A nanobody against a putative pyridoxamine 5'-phosphate oxidase domain

The target is a Verrucomicrobiota protein annotated as containing a putative pyridoxamine 5'-phosphate oxidase domain, and the sequence here may be just one domain of it. The binder is a nanobody of 125 residues. Both chains are numbered sequentially, with no antibody numbering scheme.

Target: MQTEDIRALLQAAPFKPFTVFTVSEKAYPVPHPDFAFLTPNGQMLIIARTDTGAVDLLDVPLIARIEVPARSARKR

Starting nanobody: QVQLVESGGGVVQTGDSLMLSCTVSGHTSNILANGWFRQTPRKQREFVAAIIVSVGFAIYGNSVKGRFTVSRDNAKNMVYLRMNSLKPEDTAVYFCAVRLGGRLNFDRPEKYAYWGQGTQVTVSS

The two are predicted to dock like this:
């Protein structure tokens, strides 16, 4: 995954929630920009779980894909 | 409440090394990260480094990567910043700070809950 694509998603105004997937297809949801942090060198994406605050460290080159839901609310 | 006290600042020459210490005391149970920032007159505080307490992972600002190392002694609640290959542009007041909770934003000074009073580092050419 390219660092600038992740930076653009994090800096979007308005923010659009997205989900990061590793090669094992483990999902890391980012519901708000405060729960993800791209390191200044662009090599790591840090993701916090909203419920526990547990922290995952993801190597940006090893991120397989990102899902951005089509428009619209999910919790209707 | 959390109290932070920096020490180890001083006047050094270009190319020298210096180690800053930060004593962290008080109610420390919800610390996400310890951060280091620096400030020169008339500028906003610049992110230097942070260390995430739960995983021991260090994050560096681009201007200091490869030269500075942040570390933490969990038993003593001490945070360190080792500064190598110092340059005149590293001259600043250095602050340690505490980031609470489950929100990240490690490089945004306005998100840090507690701050020390700062220690001056001056690098002569």
């Amino acid at each position: 995954m390219q660092t600038e694509d992740i930076r653009a998603l994090l800096q979007a105004a308005p923010f659009k929630p997205f989900t990061v997937f590793t090669v094992s297809e483990k999902a890391y949801p980012v519901p708000h920009p405060d729960f993800a942090f791209l390191t200044p060198n662009g090599q790591m994406l840090i993701i916090a779980r909203t419920d526990t605050g547990a922290v995952d460290l993801l190597d940006v080159p090893l991120i397989a894909r990102i899902e951005v839901p089509a428009r619209s609310a999910r919790k209707r | 409440q959390v109290q932070l006290v920096e020490s180890g600042g001083g006047v050094v020459q270009t190319g020298d090394s210096l180690m800053l210490s930060c004593t962290v005391s008080g109610h420390t149970s919800n610390i996400l990260a310890n951060g280091w920032f620096r400030q020169t007159p008339r500028k906003q505080r610049e992110f230097v480094a942070a260390i995430i307490v739960s995983v021991g992972f260090a994050i560096y600002g681009n201007s200091v990567k490869g030269r500075f190392t942040v570390s933490r002694d969990n038993a003593k609640n001490m945070v360190y910043l080792r500064m190598n290959s110092l340059k005149p542009e590293d001259t600043a007041v250095y602050f340690c700070a505490v980031r609470l909770g489950g929100r990240l934003n490690f490089d945004r000074p306005e998100k840090y809950a507690y701050w020390g009073q700062g220690t001056q580092v001056t690098v002569s050419s």

The site is a largely hydrophobic patch of strands, including the target's Phe37, Met44, Ile46 and Leu57, bordered by loops that carry Asp34, Phe35 and Pro40. The nanobody meets it mainly through CDR2 and CDR3.

All structures and binding changes here are computed predictions, and none has been measured. Each trial alters the best design so far, which I call the template.

Trial 1. The binder's Thr28 goes to Ile and Phe57 to Val. Thr28, in CDR1, has no stable contact with the target, while Phe57, in CDR2, lies against the target's Met44, Ile46 and Leu57. The prediction is a large drop in binding, and the variant cannot be placed on the target with confidence. Valine is probably too short to cover what the ring covered, though the CDR1 change may contribute.

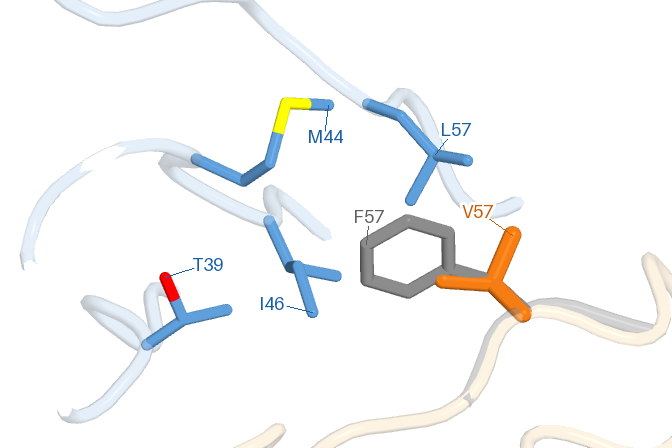
Phe57 to Val, superimposed on the earlier pose near the target's Met44, Ile46 and Leu57, with the old side chain gray, the new one orange and target residues blue. Each close-up shows one of several predicted models, with close polar atoms joined by dashes; the text counts only contacts that most of the models share.

Trial 2. The binder's Phe57 goes to Tyr and Leu104 to Phe. Phe57 covers the patch just described. Leu104, in CDR3, sits among the target's Phe35, Ala36, Phe37, Ile46, Ile47 and Ala48, and its backbone hydrogen-bonds to that of Asp34. This variant is likely to bind far less avidly than the template. No reliable pose emerges. A ring may crowd the leucine's niche, or a hydroxyl may be unwelcome on the greasy patch, and the pair cannot tell us which.

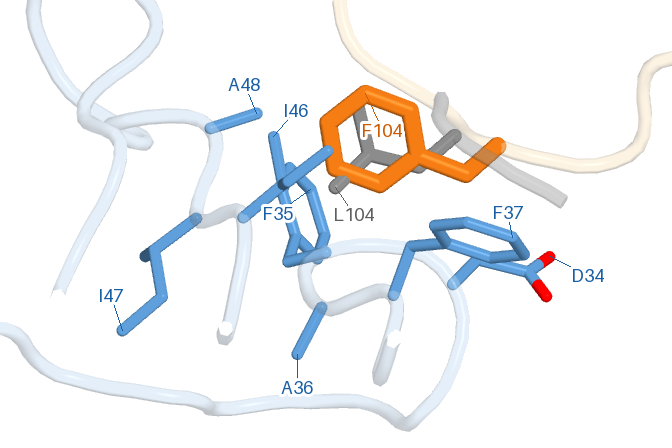
Leu104 to Phe, with the target's Asp34, Phe35, Ala36, Phe37, Ile46, Ile47 and Ala48.

Trial 3. In CDR2, Val55 goes to Asn and Phe57 to Tyr. Both original side chains touch the target's Leu57, and the ring also reaches Met44 and Ile46. These changes are expected to weaken binding severely. The docking is again uncertain. Each brings a polar group to a nonpolar surface, where it would plausibly shed water without finding a hydrogen-bond partner.

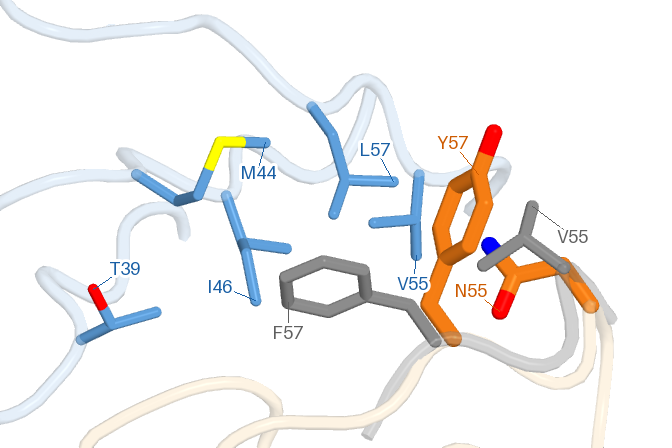
Val55 to Asn and Phe57 to Tyr, with the target's Met44, Ile46, Val55 and Leu57.

Trial 4. The binder's Ser54 goes to Asn and Phe106 to Tyr. Ser54, in CDR2, only grazes the target's Val55, while Phe106, in CDR3, rests on Phe37 and Ile46. With both changes in, predicted affinity falls steeply, and there is no trustworthy complex to inspect. The added hydroxyl could be awkward against hydrophobic neighbours, or the asparagine could disturb CDR2.

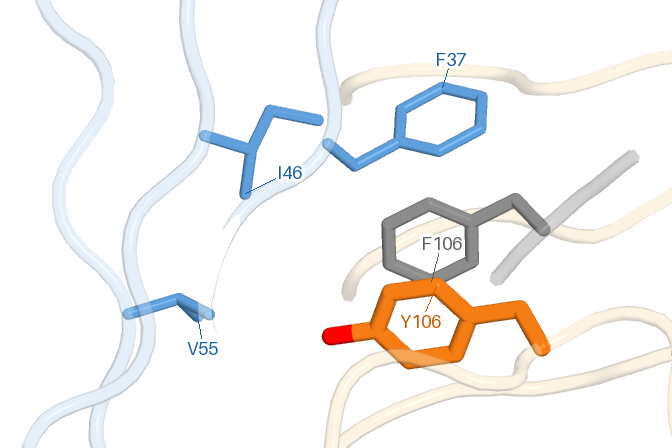
Phe106 to Tyr, with the target's Phe37 and Ile46.

Trial 5. The binder's Ala58 goes to Thr and Gly102 to Ile. Ala58, in CDR2, makes no lasting contact, and Gly102, in CDR3, just brushes the target's Phe35 and Ala48. Binding is predicted to improve, so this variant becomes the template. Thr58 still stays off the target, but Ile102 now packs against Phe35, Thr50 and Gly53. Filling space that glycine left empty is the likelier explanation, although the two changes arrive together.

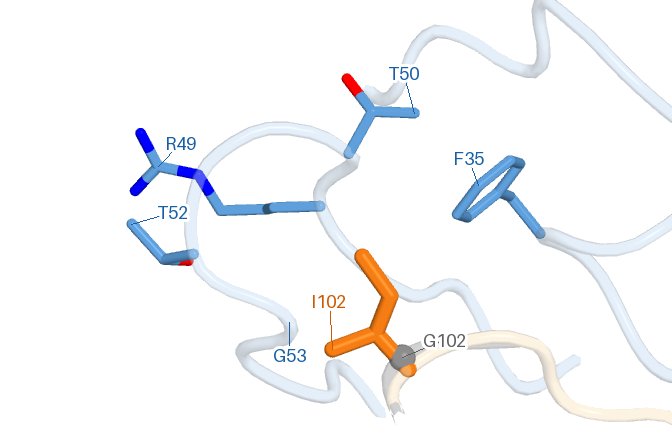
Gly102 to Ile, with the target's Phe35, Thr50 and Gly53.

Trial 6. In CDR3, Asn105 goes to His. The asparagine hydrogen-bonds to the target's Asp34. The variant is expected to bind on par with the template, and Asn105 stays. Histidine keeps the hydrogen bond and also leans on Asp34, while the binder's Ile102 loses touch with Thr50. Either hydrogen-bond donor appears to serve at this polar edge.

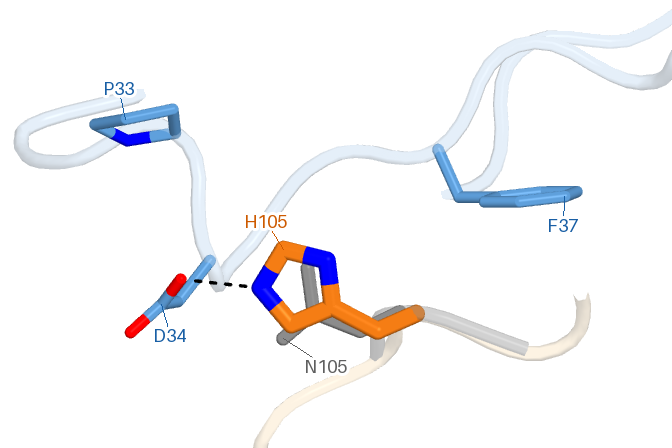
Asn105 to His, with the target's Pro33, Asp34 and Phe37.

Trial 7. The binder's Asn30 goes to Ser and Phe106 to Ile. Asn30, in CDR1, has no regular partner on the target, and in this template Phe106 packs only against Phe37. The prediction is enhanced binding, and both changes enter the template. Ser30 makes no stable contact either, Ile106 keeps the contact with Phe37, and the binder's Val55 regains its contact with the target's Leu57. A compact branched side chain may let the loops seat better, but I cannot separate its effect from the serine's.

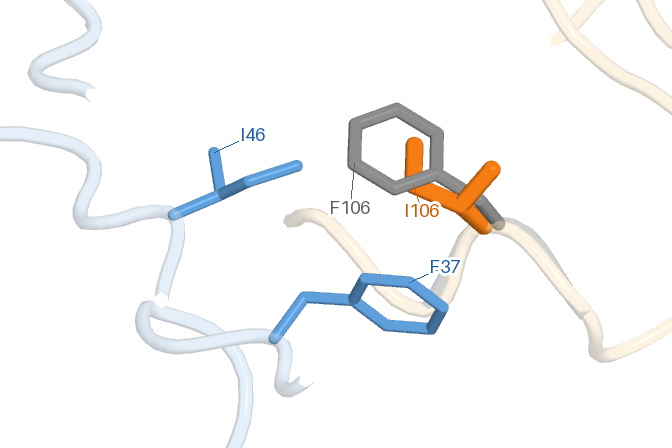
Phe106 to Ile, with the target's Phe37 and Ile46.

Trial 8. The binder's Val55 goes to Tyr and Ile102 to Tyr. The valine touches the target's Leu57, and the isoleucine touches Phe35, Thr50 and Gly53. This variant is likely to bind much less avidly than the template, and its placement is unreliable. I suspect that at least one of these positions has no room for a large ring.

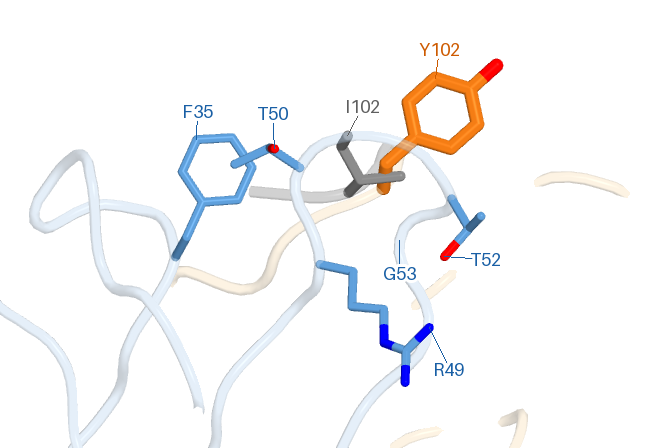
Ile102 to Tyr, superimposed on the earlier pose near the target's Phe35, Thr50 and Gly53.

Trial 9. Arg99, near the start of CDR3, goes to Leu. The arginine makes no persistent contact with the target. The change is expected to improve binding, and it is carried forward. Leu99 also stays off the target. Further along the loop, Arg108 gains a salt bridge to the target's Asp34, while Asn105 loses its hydrogen bond there. The effect seems indirect, perhaps through the way CDR3 folds against the nanobody, and the contacts do not settle it.

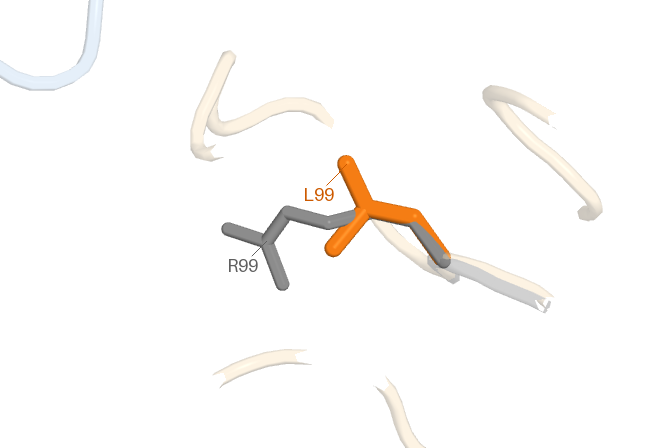
Arg99 to Leu, with no target residue near enough to be drawn.

Trial 10. The binder's Phe57 goes to Ile and Asp107 to Tyr. Phe57 now spans the target's Thr39, Met44, Ile46 and Leu57, and Asp107, in CDR3, lies against Phe37. When you put these in, predicted affinity falls, and the template stands. Tyr107 still touches Phe37, but Ile57 reaches only Ile46 and Leu57. The binder's Val55 picks up the target's Val55, while Ile59 leaves Ile46, framework Asn62 leaves Pro40, and Arg108 loses its salt bridge. Reduced coverage around CDR2 is a reasonable explanation, though the tyrosine may share the blame.

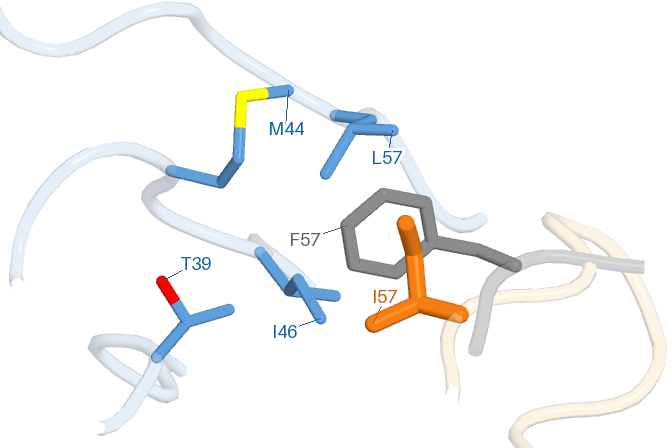
Phe57 to Ile, with the target's Thr39, Met44, Ile46 and Leu57.

Trial 11. The binder's Val55 goes to Asp and Leu104 to Val. Val55 contacts the target's Leu57, while Leu104 nestles among Ala36, Phe37, Ile46, Ile47 and Ala48 and pairs its backbone with Asp34. Predicted binding is greatly weakened relative to the template. Val104 keeps the backbone bond and touches Phe35, Ala36 and Phe37, but no longer reaches Ile46, Ile47 or Ala48. Asp55 only skims the target's Val55 and Leu57. The binder's Phe57 also loses Thr39, and Ile59 loses Phe37. An underfilled niche and a charge beside nonpolar residues could both be costly.

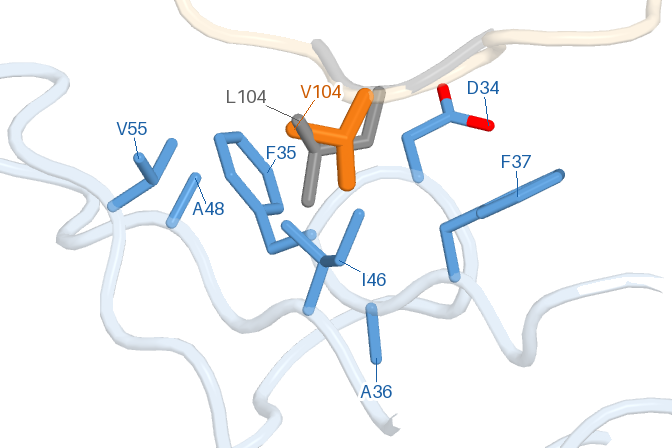
Leu104 to Val, with the target's Asp34, Phe35, Ala36, Phe37, Ile46 and Ala48.

Trial 12. The binder's Ile102 goes to Gly and Ile106 to Phe, restoring the starting residues. Ile102 touches the target's Phe35, Thr50 and Gly53, and Ile106 touches Phe37. The variant is expected to show weaker binding than the template. Gly102 is back to grazing Phe35 and Ala48, while Phe106 contacts both Phe37 and Ile46. Since Ser30 and Thr58 are still present, at least one of the isoleucines appears to matter in its own right.

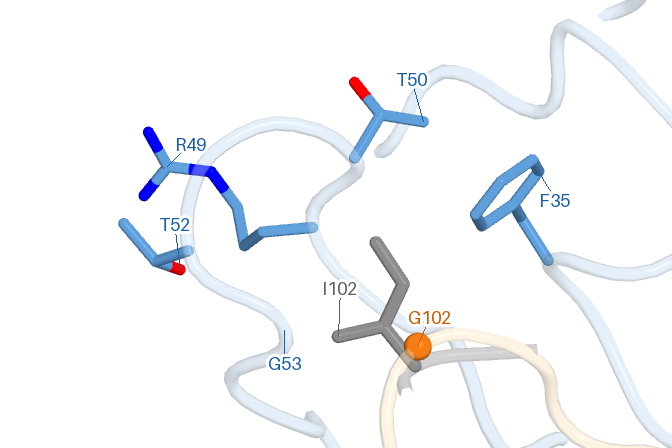
Ile102 to Gly, with the target's Phe35, Thr50 and Gly53.

Trial 13. The binder's Leu104 goes to Ser. The leucine fills the niche lined by the target's Ala36, Phe37, Ile46, Ile47 and Ala48, beside its backbone bond to Asp34. The prediction is a large loss of binding, with no dependable pose. Because this change stands alone, it points directly to position 104. Serine could in principle make the same backbone bond, so the missing hydrophobic bulk is the probable cause.

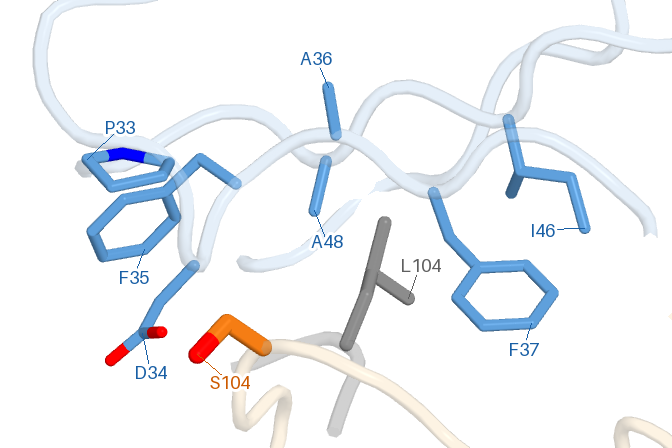
Leu104 to Ser, superimposed on the earlier pose near the target's Asp34, Ala36, Phe37, Ile46 and Ala48.

Trial 14. The binder's Leu32 goes to Tyr and Phe57 to Met. Leu32, in CDR1, lightly brushes the target's Val55, and Phe57 covers Thr39, Met44, Ile46 and Leu57. This variant is likely to bind far less avidly than the template. Tyr32 packs against the target's Gly53 and hydrogen-bonds to its backbone, while Met57 touches Ile46, Val55 and Leu57 but gives up Thr39 and Met44. The binder's Asn62 and Asn105 gain hydrogen bonds to the Asn41 backbone and to Asp34, respectively. However, Ile52 leaves Ile46, Ile102 leaves Thr50, and Arg103 loses its salt bridge to Asp34. The new hydrogen bonds apparently do not pay for the disturbed interface, whichever change causes it.

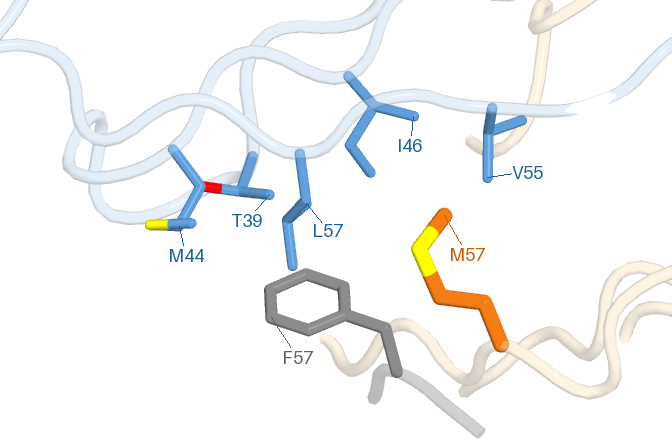
Phe57 to Met, with the target's Thr39, Met44, Ile46, Val55 and Leu57.

Trial 15. In CDR3, Arg108 goes to Asn. The arginine forms a salt bridge with the target's Asp34. The change is expected to leave binding about as it is, and the template keeps Arg108. Asn108 makes no stable contact, but the binder's Asn105 recovers its hydrogen bond to Asp34. The two interactions look interchangeable, so this salt bridge is unlikely to explain the gain in trial 9.

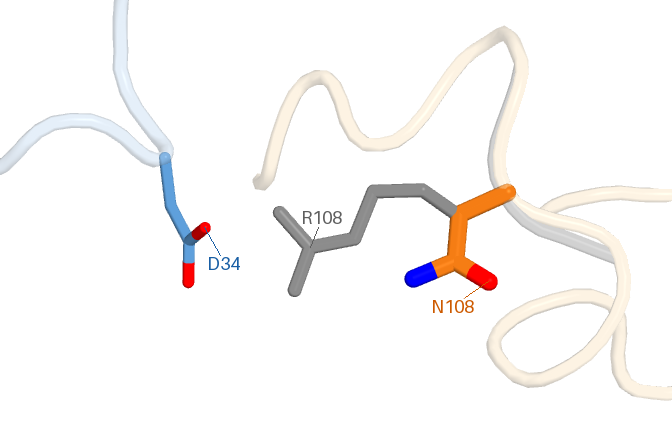
Arg108 to Asn, with the target's Asp34.

Trial 16. The binder's Ile106 goes to Val. The isoleucine rests on the target's Phe37. With valine in its place, predicted affinity falls, and the template is kept. Val106 still touches Phe37, so the contacts alone do not explain the loss. Isoleucine's extra carbon may give a snugger fit against the ring or within CDR3.

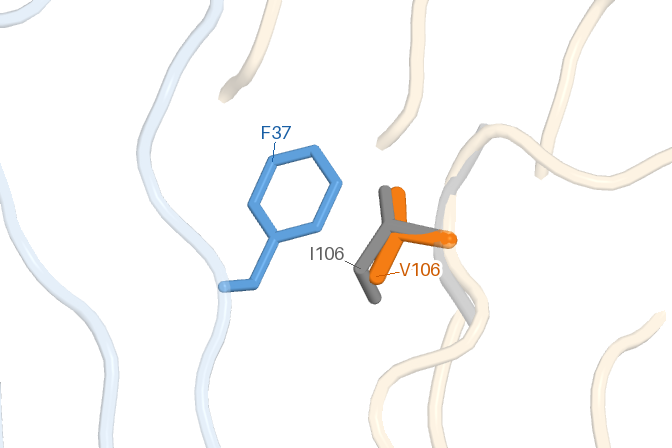
Ile106 to Val, with the target's Phe37.

The best design overall is the template from trial 9, carrying Asn30 to Ser, Ala58 to Thr, Arg99 to Leu, Gly102 to Ile and Phe106 to Ile. It is predicted to bind far better than the starting nanobody, and its interface is modelled with confidence.

Final nanobody: QVQLVESGGGVVQTGDSLMLSCTVSGHTSSILANGWFRQTPRKQREFVAAIIVSVGFTIYGNSVKGRFTVSRDNAKNMVYLRMNSLKPEDTAVYFCAVLLGIRLNIDRPEKYAYWGQGTQVTVSS

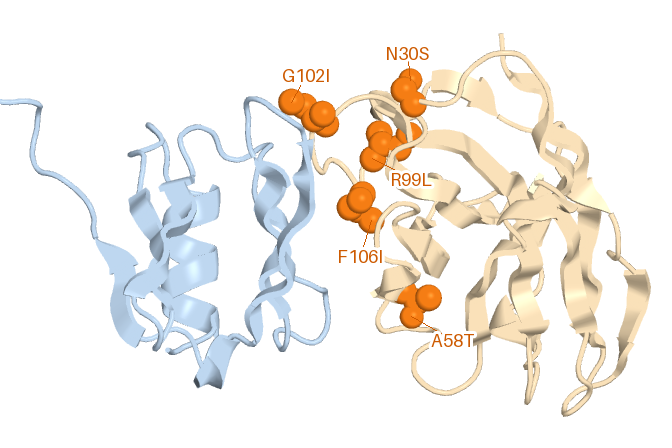
The whole final complex, with the target pale blue, the binder pale orange and the side chains that differ from the start as orange spheres.

What the predictions favor against this target is well-fitted hydrophobic packing with a polar edge. The clearest requirement is leucine at binder position 104, reaching the target's Ile46, Ile47 and Ala48 while its backbone pairs with Asp34. Around it, they favor isoleucine at 102 against Phe35, Thr50 and Gly53, isoleucine over valine at 106 against Phe37, and leucine over arginine at 99, away from the interface.

In CDR2, they favor Phe57 across the target's Thr39, Met44, Ile46 and Leu57, flanked by the binder's aliphatic Ile52, Val55 and Ile59. Every variant replacing Phe57 or Val55 fares worse, although each also carries a second change. At the target's Asp34, the best design keeps the salt bridge from Arg103, while positions 105 and 108 tolerate some exchange of polar partners.

The predictions argue against shortening the side chains at 57, 104 and 106, and, more tentatively, against putting polar groups or extra bulk onto the hydrophobic patch.